Substitutions in a nanobody designed against an Ostreococcus cytochrome b5 heme-binding domain-containing protein

The target is a cytochrome b5 heme-binding domain-containing protein from Ostreococcus.

Target sequence: MATRDGDGDAATTFTPATLRALVERSNGALCAFACDGVVFDATLGKDFYGVGGPYAALNGRDATRALATMKINVSDADEALGARGLTEEELKTLGEWRAKFESKYPRLGTFERRGEGN

Starting nanobody, numbered sequentially rather than by an antibody scheme: QVQLQESGGGLVQAGGSLRLSCAASGGTSGIYVMAWFRQAPGKAREFAAGILIMSDSTDYEDSVKGRFTISRDNAKNTMYLQMNSLKPEDTAVYYCAAIRSPMSSPRTRPEDYDYWGKGTQVTVSS

Structure prediction before any mutation:
Amino acid sequence: MATRDGDGDAATTFTPATLRALVERSNGALCAFACDGVVFDATLGKDFYGVGGPYAALNGRDATRALATMKINVSDADEALGARGLTEEELKTLGEWRAKFESKYPRLGTFERRGEGN
Amino acid sequence: QVQLQESGGGLVQAGGSLRLSCAASGGTSGIYVMAWFRQAPGKAREFAAGILIMSDSTDYEDSVKGRFTISRDNAKNTMYLQMNSLKPEDTAVYYCAAIRSPMSSPRTRPEDYDYWGKGTQVTVSS
């Protein structure tokens, strides 16, 4: 999916801490998570990503690893790996999730882990 | 190319139990939802129970809640339906079904499912 000027997301870069803080400060009004470097506003899907939903564990987090491996509960250490070391099959799965989110949810910005690219 | 094979059906007295199995083969990666549907004589195929592969979150048709439990093997090649407290109205052909695209919830419409087994007969006598 092509990124255009109308996305409005180019100026905002989230880190694990700022994404978590954004969602926490919303007191349940916002559902948002990162997938493959893009932060999505999934509030329209709050029945799934909000409290009590089947994917609530993803809210406020980098969901890349959970989505790619199809495991809803991923340790903080594994989550921090992002897409590193994923198999071809896991990368295909991640791409399918990414495409679904691109079709359904607005982008809020991009996601980076500071100090990981050293 | 996914193949689904049901087993475990049969004849049982009302109040009894059965455990259905659905074995998946033939390239099972990329399955996001699995479900059981059932079709009673002269009726449409209807959703009974479903499970999200990622979260193991389940959903059930109201008339089977508390009596049926959907689960799957850690190897994720086999799905089960434990059916307890069976009633004559549970008599149906039970079908295993799967979806290959990402989903946030089990789907209840048969047309949303990409793969189907051949079905296994469950008959509950009075």
């Amino acid at each position: 999916m092509a990124t255009r000027d109308g996305d409005g997301d180019a100026a905002t870069t989230f880190t694990p801490a700022t994404l978590r803080a954004l969602v926490e400060r919303s007191n349940g009004a916002l559902c948002a998570f990162a997938c493959d470097g893009v932060v999505f506003d999934a509030t329209l899907g709050k029945d799934f990503y909000g409290v009590g939903g089947p994917y609530a564990a993803l809210n406020g987090r980098d969901a890349t690893r959970a989505l790619a491996t199809m495991k809803i509960n991923v340790s903080d250490a594994d989550e921090a790996l992002g897409a590193r070391g994923l198999t071809e099959e896991e990368l295909k799965t991640l791409g399918e999730w990414r495409a679904k989110f691109e079709s359904k949810y607005p982008r809020l910005g991009t996601f980076e882990r500071r100090g990981e690219g050293n | 190319q996914v193949q689904l094979q049901e087993s475990g059906g049969g004849l049982v007295q009302a109040g009894g139990s059965l455990r259905l199995s659905c074995a998946a083969s033939g390239g099972t990666s990329g399955i996001y939802v699995m479900a059981w549907f059932r079709q009673a004589p002269g009726k449409a195929r209807e959703f009974a129970a479903g499970i999200l592969i990622m979260s193991d979150s389940t959903d059930y048709e109201d008339s089977v809640k508390g009596r049926f439990t959907i689960s799957r093997d850690n190897a994720k090649n086999t799905m089960y339906l434990q059916m307890n407290s069976l009633k004559p109205e549970d008599t149906a052909v039970y079908y295993c079904a799967a979806i290959r695209s990402p989903m946030s919830s089990p789907r209840t419409r048969p047309e949303d499912y990409d793969y189907w087994g051949k079905g296994t007969q469950v008959t509950v006598s009075s």

Every structure and outcome below reflects how a prediction model sees the interface, and none comes from an experiment.

The first variant makes the substitution Tyr32→Trp in the binder's CDR1, and predicted affinity decreases sharply. Tyr32 lies against target Met70, Thr93 and Trp97 and hydrogen-bonds to target Glu96, whereas the tryptophan variant cannot be placed reliably on the target. The larger ring, which lacks the hydroxyl, may fit this site poorly. The starting design remains the reference, the best design so far and the basis for the next variant.

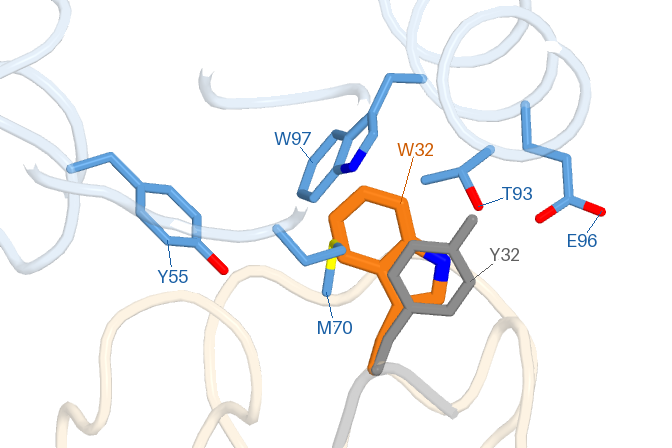
Binder Tyr32→Trp is overlaid on the earlier pose, with the old side chain gray, the new one orange, and target residues including Met70, Glu96 and Trp97 blue. These views use one predicted model apiece and draw its polar contacts as dashes; the text follows the consensus of the predictions, so the two can differ.

With Ser57→Tyr/Ser104→Asp/Ser105→Asn, spanning CDR2 and CDR3, predicted affinity increases. Binder Ser104 touches only target Phe48, but Asp104 hydrogen-bonds to target Tyr49 and Tyr105, rests against target Tyr49 and Tyr55, and forms a salt bridge with target Lys104. A carboxylate plausibly suits this cluster of hydroxyl donors and positive charge. Binder Asn105 sits more firmly against target Phe48 than the serine does, and Tyr57 keeps the contact with target Pro54. The three substitutions, whose effects this variant cannot separate, are carried forward as the new reference.

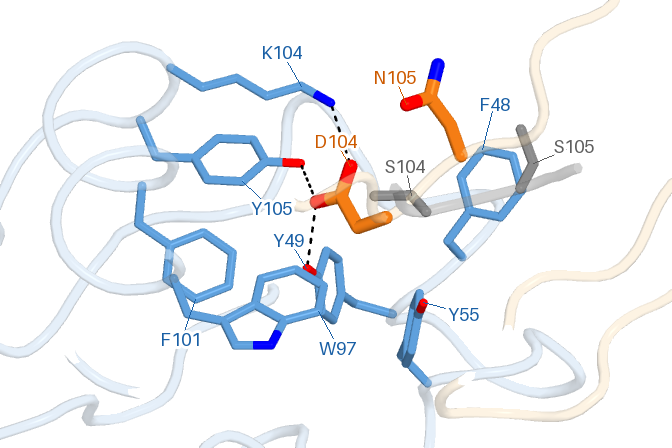
Binder Ser104→Asp/Ser105→Asn is shown with target Phe48, Tyr49, Lys104 and Tyr105.

Ser55→Leu/Pro102→Val is strongly disfavored by the calculation. In CDR2, Leu55 trades target Pro54 for Ile72, while in CDR3, Val102 keeps the proline's contacts with target Glu96 and Trp97 but loses Lys100. The binder also shifts, breaking the hydrogen bonds from its Ser29 and Tyr32 to target Glu89 and Glu96, which may account for much of the loss.

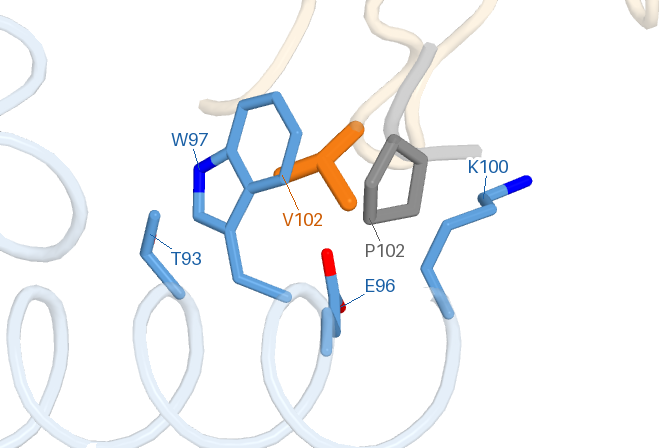
Binder Pro102→Val is shown with target Thr93, Glu96, Trp97 and Lys100.

For Tyr57→Met/Asp104→Ile/Asn105→Arg, predicted affinity is much lower. Binder Met57 and Arg105 keep their predecessors' partners, target Pro54 and Phe48. Ile104, however, exchanges the aspartate's hydrogen bonds and salt bridge for a nonpolar contact with target Phe48. This is a likely cost, and a new salt bridge from binder Arg100 to target Glu96 does not rescue the variant.

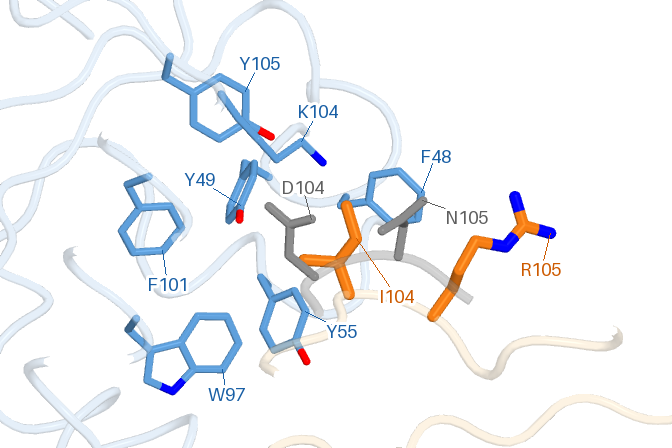
Binder Asp104→Ile/Asn105→Arg appears beside target Phe48, Tyr49, Lys104 and Tyr105.

Ser29→Gly/Leu52→Thr/Tyr57→His is computed to be unfavorable. Glycine removes the CDR1 hydrogen bond to target Glu89, and the shorter Thr52 in CDR2 only grazes target Tyr55, against which the leucine rests. Binder His57 still meets target Pro54, but Asp104 loses its hydrogen bond to target Tyr105. Any of these losses could contribute.

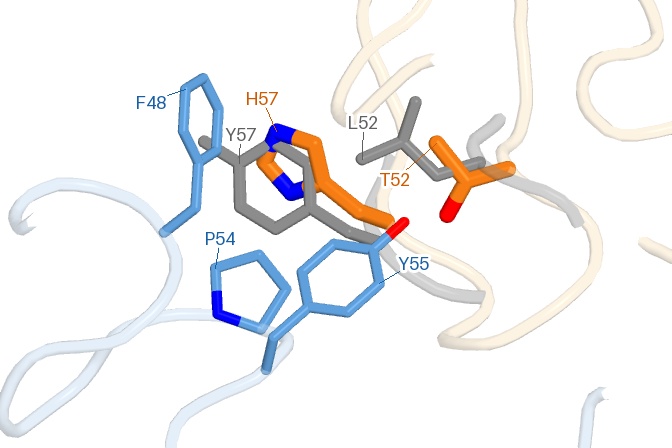
Binder Leu52→Thr/Tyr57→His is shown with target Phe48, Pro54 and Tyr55.

Ser55→Met alone is predicted to be harmful. The methionine retains the serine's contacts with target Pro54 and Tyr55 and adds Ile72, so the contacts do not explain the decrease.

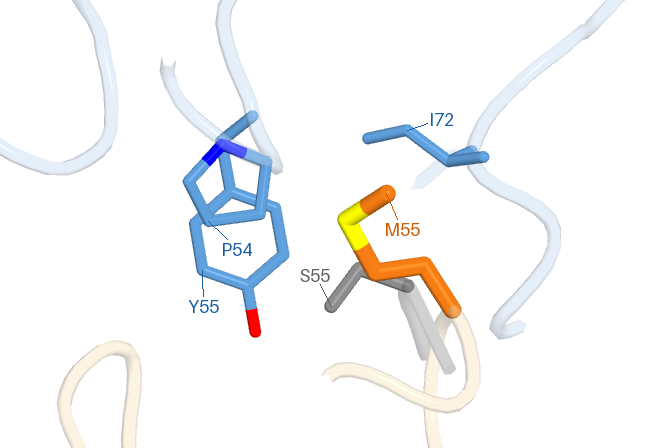
Binder Ser55→Met appears beside target Pro54, Tyr55 and Ile72.

With Asp104→Val, predicted affinity decreases. Valine lies against target Phe48, Tyr55 and Trp97 but cannot make the aspartate's polar bonds to target Tyr49, Tyr105 and Lys104. Hydrophobic contact seems a poor replacement for them, even among so many aromatic rings.

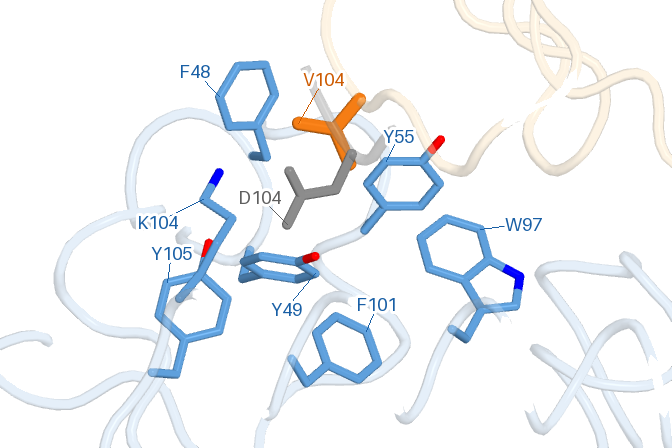
Binder Asp104→Val is shown with target Phe48, Tyr49, Tyr55, Trp97 and Lys104.

Leu52→Gln/Asn105→Val/Pro106→Ile is computed to be highly unfavorable. Binder Gln52 adds a hydrogen bond to the existing contact with target Tyr55, and Val105 stays against target Phe48. Ile106 gives up the proline's contact with that phenylalanine and finds no lasting partner. Losing the proline may loosen CDR3, or a polar group at binder position 52 may be costly to bury.

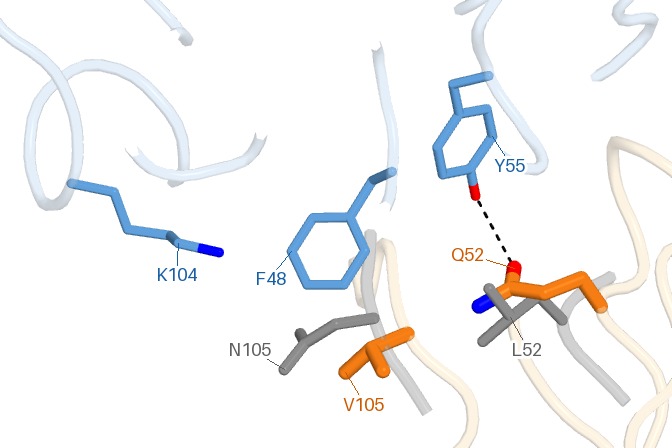
Binder Leu52→Gln/Asn105→Val is drawn with target Phe48, Tyr55 and Lys104.

After Asp104→Tyr, predicted affinity is far lower. The ring reaches widely across target Phe48, Tyr49, Tyr55, Trp97, Lys100, Phe101 and Tyr105, and a hydrogen bond to Tyr49 remains. The salt bridge to target Lys104 and the hydrogen bond to target Tyr105 are gone, suggesting that matched polar partners matter more here than the amount of surface covered.

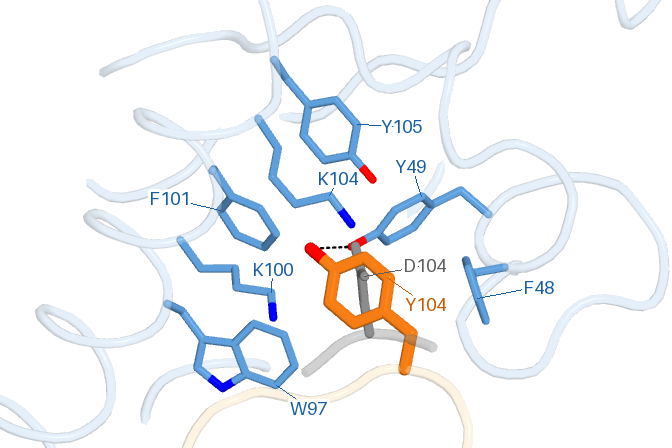
Binder Asp104→Tyr is shown among target Phe48, Tyr49, Trp97, Phe101, Lys104 and Tyr105.

Met54→Ala/Pro102→Leu is predicted to be very harmful. In the reference, Met54 of CDR2 occupies a hydrophobic pocket formed by target Tyr55, Leu58, Ala66, Leu67, Met70, Ile72 and Trp97, and binder Pro102 lies against the target helix bearing Glu96, Trp97 and Lys100. The variant yields no dependable binding arrangement. Alanine probably leaves the pocket underfilled, although replacing the proline may also contribute.

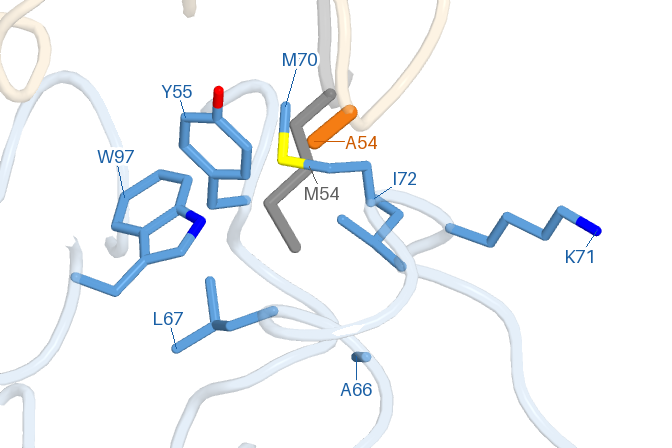
Binder Met54→Ala is drawn with target Tyr55, Leu67, Met70, Ile72 and Trp97.

The reversion Asp104→Ser is disfavored by the calculation. Serine touches target Phe48 and still hydrogen-bonds to target Tyr49, but the links to target Lys104 and Tyr105 disappear. Because binder Tyr57 and Asn105 are unchanged, this comparison shows that the aspartate itself contributes to predicted affinity.

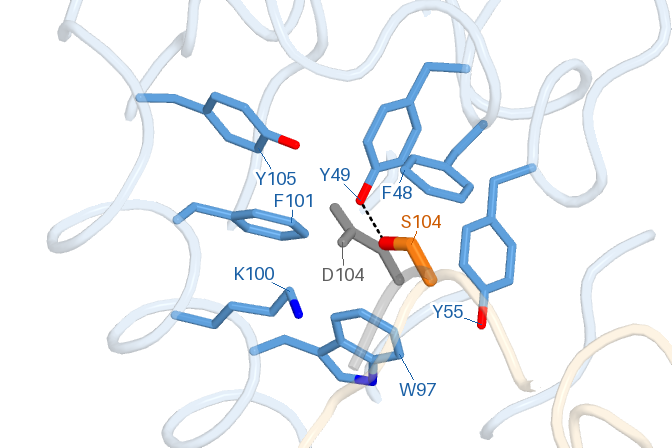
Binder Asp104→Ser appears beside target Phe48, Tyr49, Tyr55 and Tyr105.

With Ser55→Leu/Asp104→Asn, predicted affinity decreases greatly. The modelled complex is too uncertain for new contacts to be assigned. Asparagine resembles aspartate in shape but lacks the charge that pairs with target Lys104, while leucine adds bulk where the serine meets target Pro54 and Tyr55. Either change could be responsible.

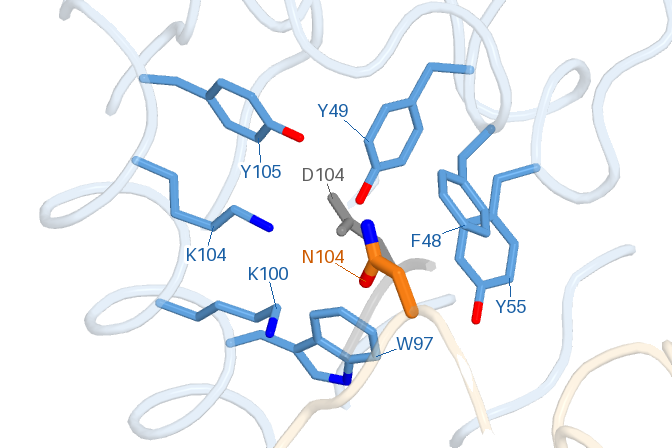
Binder Asp104→Asn is shown with target Tyr49, Tyr55, Lys104 and Tyr105.

Leu52→Tyr is favored by the calculation. Whereas the leucine contacts target Tyr55, the tyrosine lies against target Phe48, plausibly benefiting from contact between aromatic rings. Backbone hydrogen bonds present in the starting design also return, from binder Met54 to target Ile72 and from binder Pro102 to target Lys100. Binder Met54 loses touch with target Ala66, as does Asn105 with target Phe48. This variant becomes the reference.

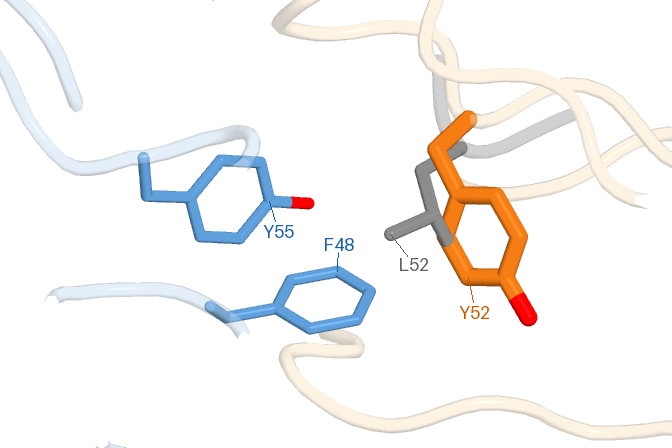
Binder Leu52→Tyr is drawn with target Phe48 and Tyr55.

For Met54→Leu/Pro106→Asn, predicted affinity is higher. Leu54 no longer reaches target Leu67 but keeps target Tyr55, Met70, Lys71, Ile72 and Trp97, along with the backbone hydrogen bond to Ile72. Binder Asn106 preserves the contact with target Phe48, and binder Ser55 now hydrogen-bonds to the backbone of target Pro54. Leucine may fill the pocket with less flexibility than methionine, though neither substitution is tested alone. Both pass into the new reference.

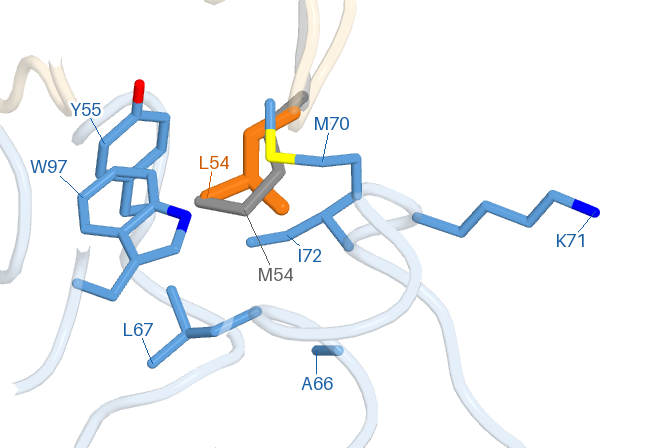
Binder Met54→Leu is shown with target Tyr55, Leu67, Met70, Ile72 and Trp97.

Ile53→Gln/Leu54→Thr is computed to be strongly unfavorable. Binder Ile53 normally rests on target Met70, next to Leu54 in the pocket, and with both replaced the calculation finds no convincing placement for the nanobody. More polar side chains probably suit this hydrophobic patch poorly, and threonine also fills less space.

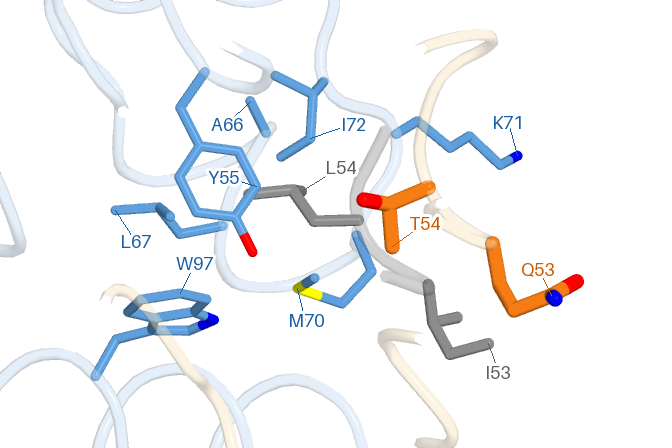
Binder Ile53→Gln/Leu54→Thr appears beside target Tyr55, Met70, Ile72 and Trp97.

Pro102→Tyr is predicted to be severely harmful. The proline fits against target Glu96, Trp97 and Lys100, with a backbone hydrogen bond to the lysine, whereas the tyrosine makes no consistent contact. The CDR1 hydrogen bonds to target Glu89 and Glu96 are also lost, while CDR2 gains contacts around target Pro54. A large ring may not fit against the helix, displacing that side of the binder.

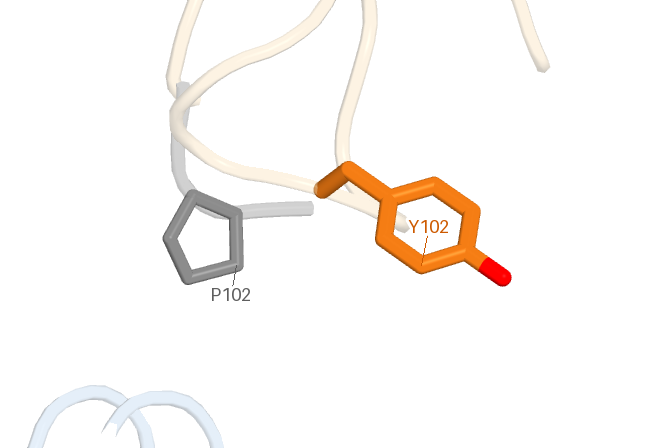
Binder Pro102→Tyr is shown with the old binder overlaid on the new pose and no target residue near enough to draw.

With Ile31→Phe/Tyr52→Asn, predicted affinity is much lower. Position 31 in CDR1 only brushes target Met70 with either side chain. Binder Asn52 hydrogen-bonds to target Tyr55 but gives up the tyrosine's contact with target Phe48. In addition, binder Tyr32 loses target Thr93, and binder Leu54 loses target Trp97. As with Gln52, an amide bonded to target Tyr55 accompanies a large decrease, but neither variant isolates it.

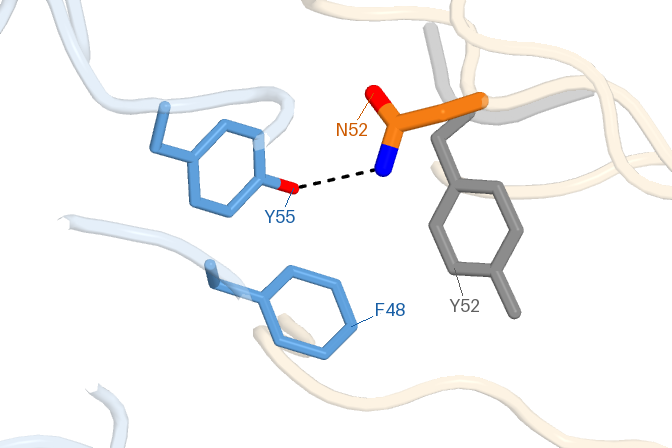
Binder Tyr52→Asn is drawn with target Phe48 and Tyr55.

The best design overall carries Leu52→Tyr/Met54→Leu/Ser57→Tyr/Ser104→Asp/Ser105→Asn/Pro106→Asn. Its predicted affinity is far higher than that of the starting nanobody, and its interface is modelled with confidence.

Final sequence: QVQLQESGGGLVQAGGSLRLSCAASGGTSGIYVMAWFRQAPGKAREFAAGIYILSDYTDYEDSVKGRFTISRDNAKNTMYLQMNSLKPEDTAVYYCAAIRSPMDNNRTRPEDYDYWGKGTQVTVSS

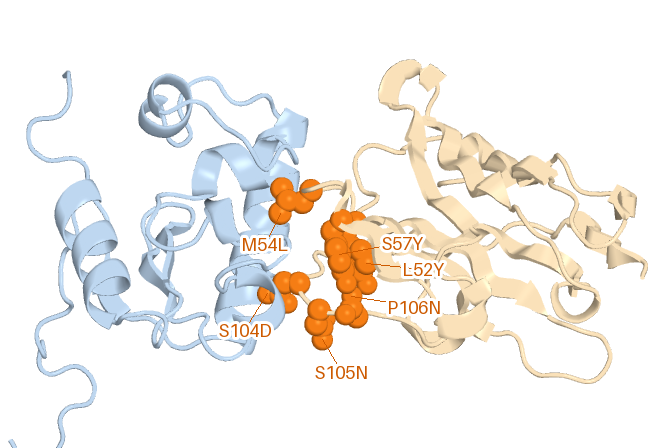
The final complex is shown with the target pale blue, the binder pale orange and the side chains that differ from the start as orange spheres.

Against this target, the predictions favor a binder that combines a hydrophobic anchor with a charged one. Binder position 54 calls for a sizeable nonpolar side chain such as leucine in the pocket lined by target Tyr55, Met70, Ile72 and Trp97, with binder Ile53 alongside. At binder position 104 they prefer aspartate, which engages target Tyr49, Tyr105 and Lys104. Around these anchors they favor binder Tyr52 against target Phe48, Tyr32 bonded to target Glu96, a compact Pro102 against the target helix, and a small serine at binder position 55. Binder Tyr57, Asn105 and Asn106 are compatible with this interface, but their individual value is unresolved.

The calculations disfavor neutral replacements for binder Asp104 and larger side chains at binder positions 32, 55 and 102. They also disfavor small or polar residues at 54 and nonaromatic polar residues at 52, although that evidence comes only from combined substitutions. Added contact alone does not reliably raise predicted affinity, particularly when it replaces a well-matched salt bridge or hydrogen bond.